Antibody Fv mutants against a Sulfolobaceae nucleotidyltransferase domain protein

The target is a polymerase beta nucleotidyltransferase domain-containing protein from Sulfolobaceae.

Target sequence: MEISFFNELAEKLRPIFGKVAIILHGSRIKGNYYPASDLDVLIITEKCFGRKGLEIPYSFGEELNGIKLDYQVVCYENKDYWIVRNVLSSPNVILVDDFNEFKNKLVVQK

Starting Fv, with heavy (HC) and light (LC) chains each numbered sequentially: VH: QVQLVQSGAEVKKPGASVKVSCKAFGYTFTSYAIHWVRQAPGQGLEWVGWIRPSSGYTNYAQKFQGRVTMTRDTSISTAYMELSRLRSDDTAVYYCARYNRFLSAFDIWGQGTMVTVSS VL: DIQMTQSPSSVSASVGDRVTIACRASESVYGFLNWYQQRPGKAPQLLIYAALTLYSGVPSRFSGSGSGTDFTLTINSLQPEDFATYYCQQSLLKPFTFGGGTKLEIK

All structures and outcomes here are computational predictions, and none has been tested experimentally.

HC R52Y, in CDR-H2, is predicted to improve binding. The arginine lies against target Glu63 and forms a salt bridge with it. Tyrosine gives up that charge pair but rests on both Glu62 and Glu63 and hydrogen bonds to the Glu62 backbone. Elsewhere, HC Tyr99 gains a hydrogen bond to the backbone of target Ser59, HC Arg101 meets target Phe5, and LC Leu92 meets target Ile16. The broader fit probably outweighs the lost salt bridge. This mutant becomes the parent.

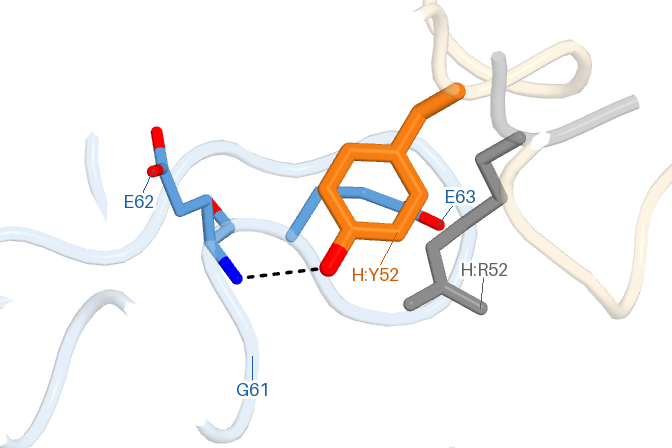
HC R52Y beside target Gly61, Glu62 and Glu63, with the old side chain in gray, the new one in orange and target residues in blue. Only one of the repeated predictions is pictured each time, with dashes for its possible hydrogen bonds; the description keeps to bonds found in a majority of the models.

HC S104R, in CDR-H3, is expected to hurt badly. The serine hydrogen bonds to target Lys12, whereas the mutant cannot be placed reliably. A long cation next to that lysine plausibly brings both crowding and repulsion. The parent stands.

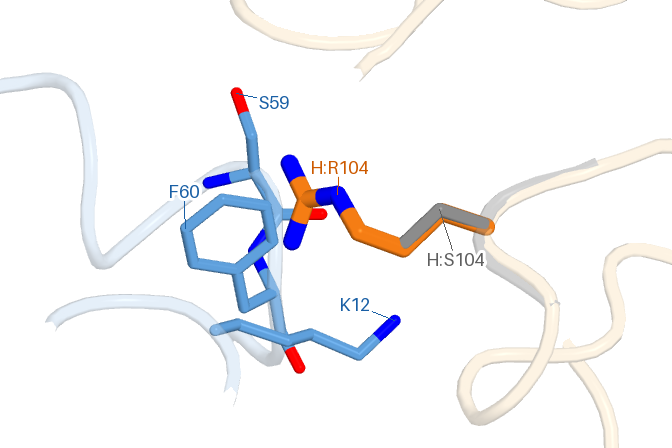
HC S104R laid onto the parent's pose, with target Lys12, Ser59 and Phe60.

With LC F32M, in CDR-L1, computed binding goes down. The phenylalanine ring contacts target Lys12, Ile16 and Phe60, while methionine reaches only Phe60. LC Leu92 also loses target Ile16, although HC Phe102 gains a backbone hydrogen bond to target Lys12. The flexible chain may cover this patch less well without offering a polar bond of its own. The change is dropped.

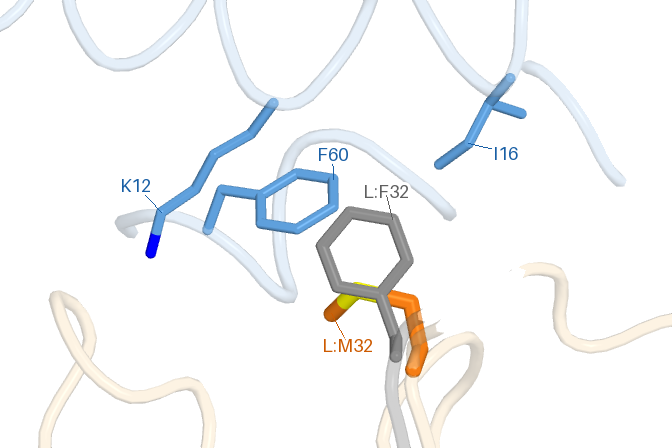
LC F32M with target Lys12, Ile16 and Phe60.

LC Y30E makes the modelled interaction much weaker. In the parent, this CDR-L1 tyrosine sits against target Ile16 and Phe49; with glutamate, no dependable binding arrangement emerges. A carboxylate is likely a poor partner for such a nonpolar surface, and the tyrosine stays.

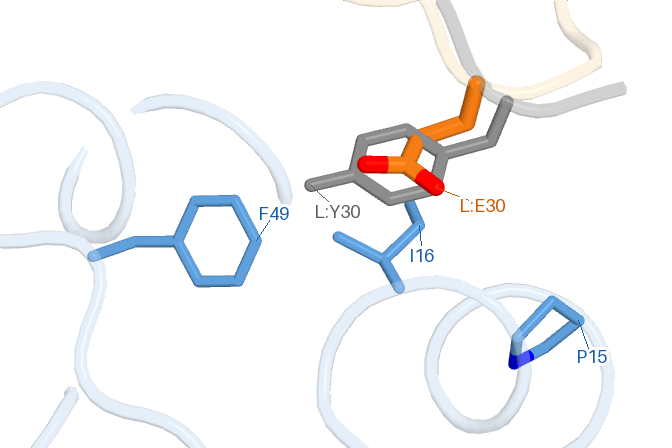
LC Y30E near target Pro15, Ile16 and Phe49.

The modelled interface deteriorates sharply with LC L92Q, in CDR-L3. Leucine nestles against target Ile16 and Ile56 while its backbone hydrogen bonds to target Ser59. The mutant's position on the target is uncertain. Glutamine could in principle keep the backbone bond, so the likelier problem is a polar amide among isoleucines. Leucine is retained.

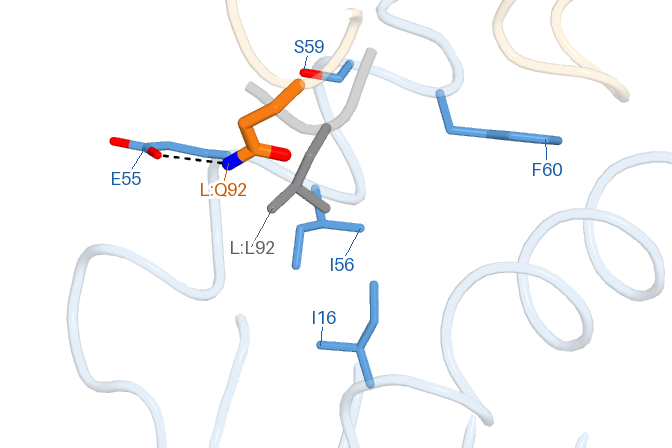
LC L92Q with target Ile16, Ile56, Ser59 and Phe60.

LC K94P is predicted to impair binding severely. This CDR-L3 lysine forms a salt bridge with target Glu62 and a hydrogen bond to the backbone of target Tyr58. The proline mutant yields no trustworthy complex. Proline removes the charge and the backbone NH and may also distort the loop, effects that cannot be separated here. It is not kept.

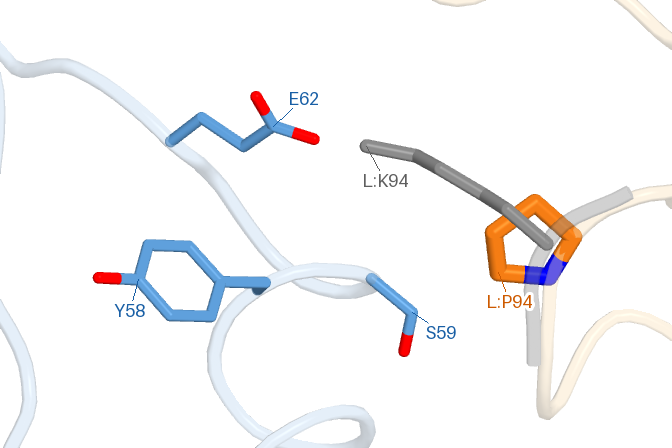
LC K94P beside target Tyr58, Ser59 and Glu62.

Computed binding goes down steeply for LC L93W. The CDR-L3 leucine lies along a target helix, touching Lys52, Glu55 and Ile56. The tryptophan mutant has no well-defined placement, perhaps because the indole is too bulky to fit against that helix. The parent is unchanged.

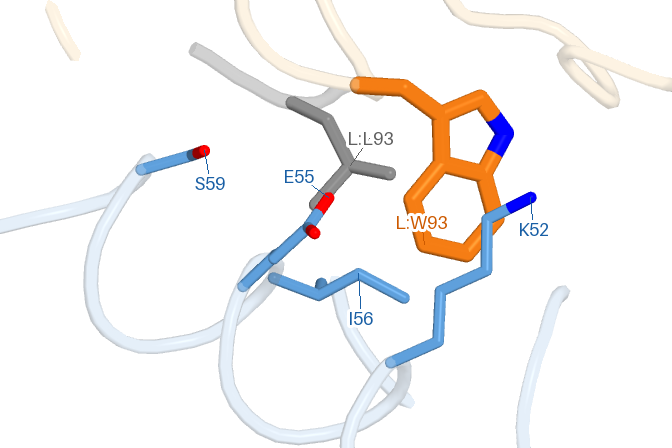
LC L93W with target Lys52, Glu55, Ile56 and Ser59.

HC S55N, in CDR-H2, is expected to hurt. Serine only grazes target Glu63 and Gly66, and asparagine grazes Glu63 alone. That small local difference explains little, though the mutant also loses a salt bridge between HC Arg101 and target Glu8, which may contribute. Serine stays.

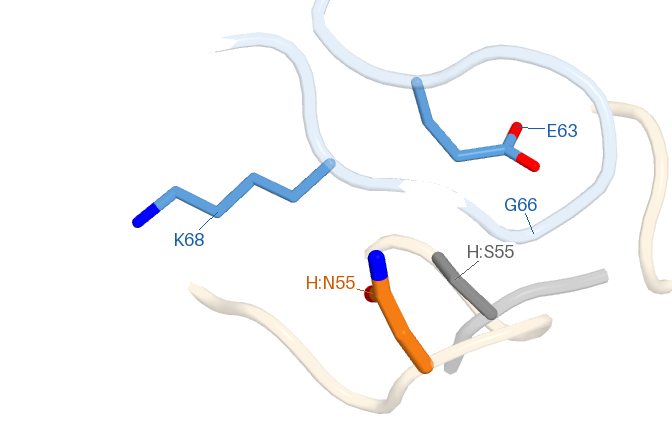
HC S55N near target Glu63, Gly66 and Lys68.

With HC F102R, in CDR-H3, the modelled interaction gets stronger. Phenylalanine presses against target Glu8, while arginine makes only glancing contact with Glu8 and Lys12. The contacts do not account for the gain, but a positive charge may suit the neighborhood of the glutamate better than a nonpolar ring does. The parent is now HC R52Y + HC F102R.

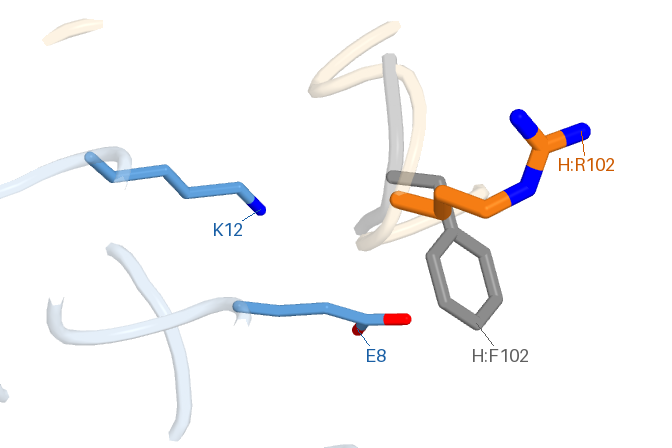
HC F102R beside target Glu8 and Lys12.

LC F32D is predicted to impair binding. Aspartate stays against target Lys12 and forms a salt bridge with it, but gives up the ring's contacts with target Ile16 and Phe60. LC Ser91 gains a backbone hydrogen bond to target Lys12, while HC Arg101 loses its own and picks up target Phe60. HC Tyr57 comes away from target Lys68. The salt bridge may not repay the cost of placing a charge beside a hydrophobic patch. The change is discarded.

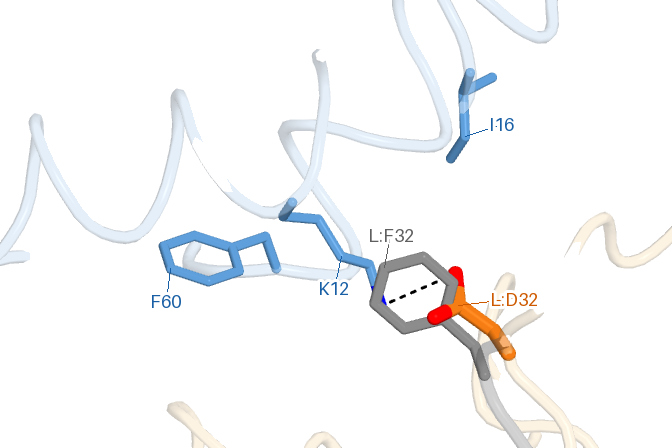
LC F32D among target Lys12, Ile16 and Phe60.

The modelled interface deteriorates with HC R101K, in CDR-H3. Both residues make a backbone hydrogen bond to target Lys12, but lysine trades contact with target Phe5 for a hydrogen bond to the backbone of target Glu63. Since the charge is conserved, arginine's flat guanidinium group and longer reach toward the aromatic ring probably matter. Arginine remains.

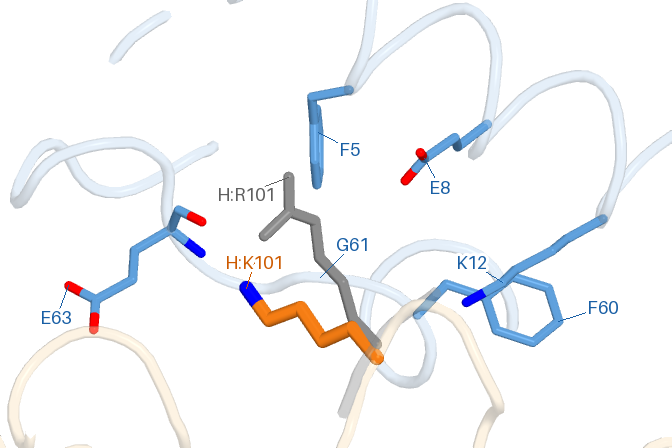
HC R101K with target Phe5, Glu8, Lys12, Phe60 and Glu63.

LC F32S leaves computed binding about the same. Serine replaces the ring's packing against target Lys12, Ile16 and Phe60 with a hydrogen bond to Lys12. HC Arg101 swaps its backbone bond to target Lys12 for contact with Phe60, and LC Leu93 loses target Lys52. The ring thus appears dispensable: a small, neutral hydrogen-bonding group seems to compensate where methionine and aspartate do not. With no gain, the parent keeps phenylalanine.

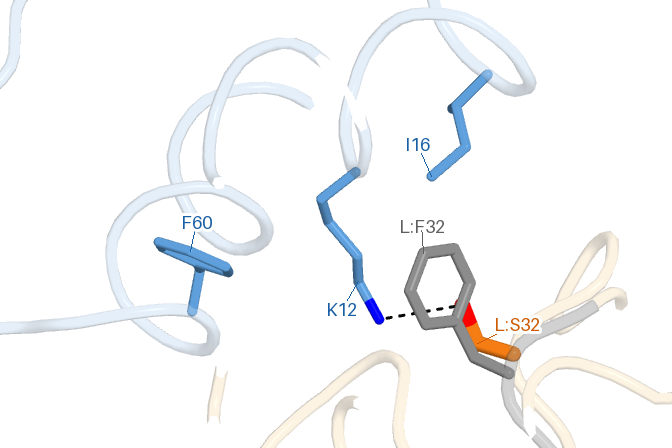
LC F32S next to target Lys12, Ile16 and Phe60.

For LC K94N, the modelled interaction gets weaker. In the current parent the lysine shows only a backbone hydrogen bond to target Ser59, which asparagine preserves. The differences lie elsewhere. HC Arg101 and HC Ser104 lose their hydrogen bonds to target Lys12, and LC Phe32 loses target Phe60. Meanwhile HC Arg101 gains Phe60, and HC Ser55 and HC Tyr57 settle against target Glu63. Removing a positive charge near target Glu62 may shift how the Fv sits. Lysine is kept.

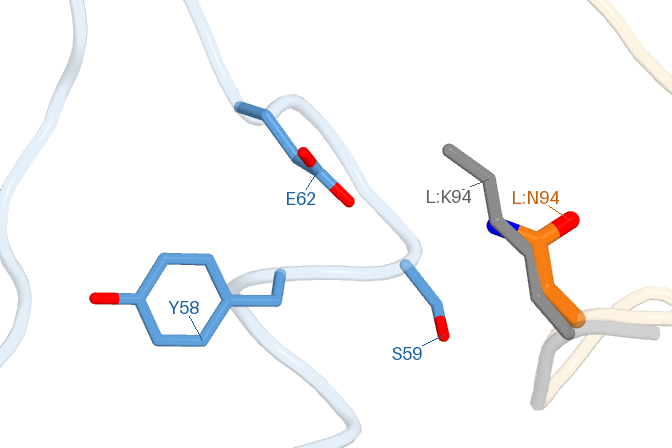
LC K94N with target Tyr58, Ser59 and Glu62.

HC S55Y is expected to make little difference. Serine, which in this parent hydrogen bonds to target Glu63, gives way to a tyrosine that bonds to the backbone of target Ala36 and leans on Lys68. HC Arg101 also gains contact with target Phe60. The exchange looks roughly even and is not carried forward.

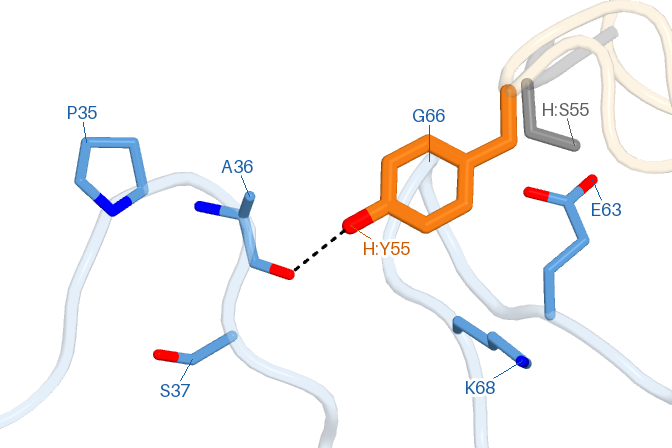
HC S55Y near target Ala36, Glu63, Gly66 and Lys68.

LC L93G sends computed binding far down. Leucine's contacts with target Lys52, Glu55 and Ile56 vanish, and glycine merely brushes Ser59. HC Arg101 also loses its backbone bond to target Lys12, and LC Phe32 loses target Phe60. Together with the tryptophan mutant, this suggests that the helix needs a medium-sized side chain against it. Leucine stays.

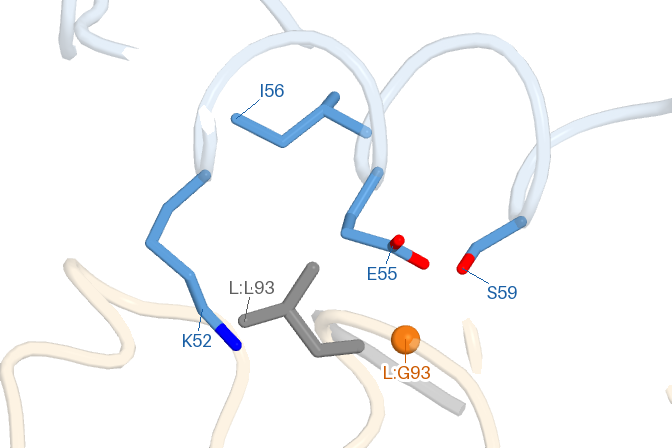
LC L93G beside target Lys52, Glu55, Ile56 and Ser59.

With HC Y57R, in CDR-H2, the modelled interface improves. The parent's tyrosine rests on target Lys68. Arginine keeps that contact and adds a salt bridge to target Glu63, plausibly giving this acidic loop the charge partner it lost with HC R52Y. The change is kept.

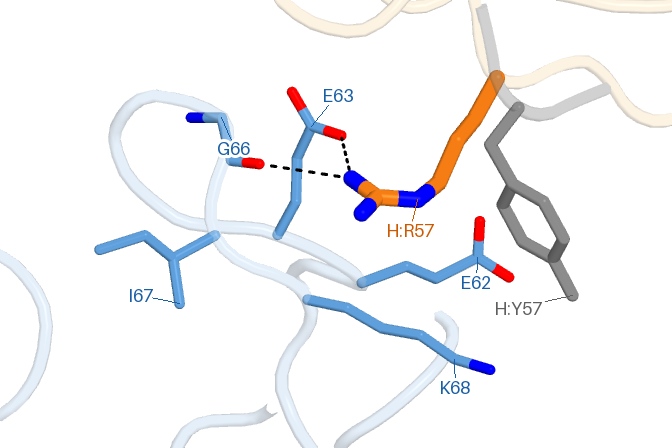
HC Y57R with target Glu62, Glu63 and Lys68.

The best design overall is HC R52Y + HC Y57R + HC F102R, with the LC unchanged. Its predicted binding is far better than that of the starting Fv, and its interface is modelled with moderate confidence.

Final sequence: VH: QVQLVQSGAEVKKPGASVKVSCKAFGYTFTSYAIHWVRQAPGQGLEWVGWIYPSSGRTNYAQKFQGRVTMTRDTSISTAYMELSRLRSDDTAVYYCARYNRRLSAFDIWGQGTMVTVSS VL: DIQMTQSPSSVSASVGDRVTIACRASESVYGFLNWYQQRPGKAPQLLIYAALTLYSGVPSRFSGSGSGTDFTLTINSLQPEDFATYYCQQSLLKPFTFGGGTKLEIK

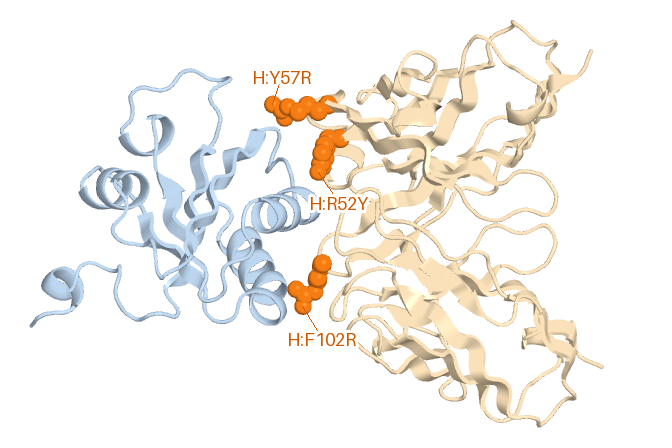
The whole final complex, with the target in pale blue, the binder in pale orange and the side chains that differ from the start as orange spheres.

The predictions favor a CDR-H2 that meets the target's Glu62 and Glu63 loop with aromatic packing, hydrogen bonds and a well-placed positive charge. HC Trp50 and HC Tyr52 supply the rings, HC Ser54 and HC Ser55 hydrogen bond to target Glu63, and HC Arg57 pairs with it. HC position 55 tolerates tyrosine, but asparagine does worse. In CDR-H3 the predictions favor arginines: HC Arg101 lies against target Phe5, and HC Arg102 forms a salt bridge with target Glu8 in the final model. Nearby, the small HC Ser104 is much preferred to arginine.

On the LC, the predictions favor an aromatic LC Tyr30 against target Ile16 and medium-sized aliphatic side chains, LC Leu92 and LC Leu93, against target Ile56. Charge pairs accompany them, LC Glu27 with target Lys52 and LC Lys94 with target Glu62. LC position 32 accepts phenylalanine or serine, but fares worse with methionine or aspartate. The other changes to avoid are an acid at LC 30, a polar amide at LC 92, a much larger or smaller residue at LC 93, proline or asparagine at LC 94, and lysine at HC 101.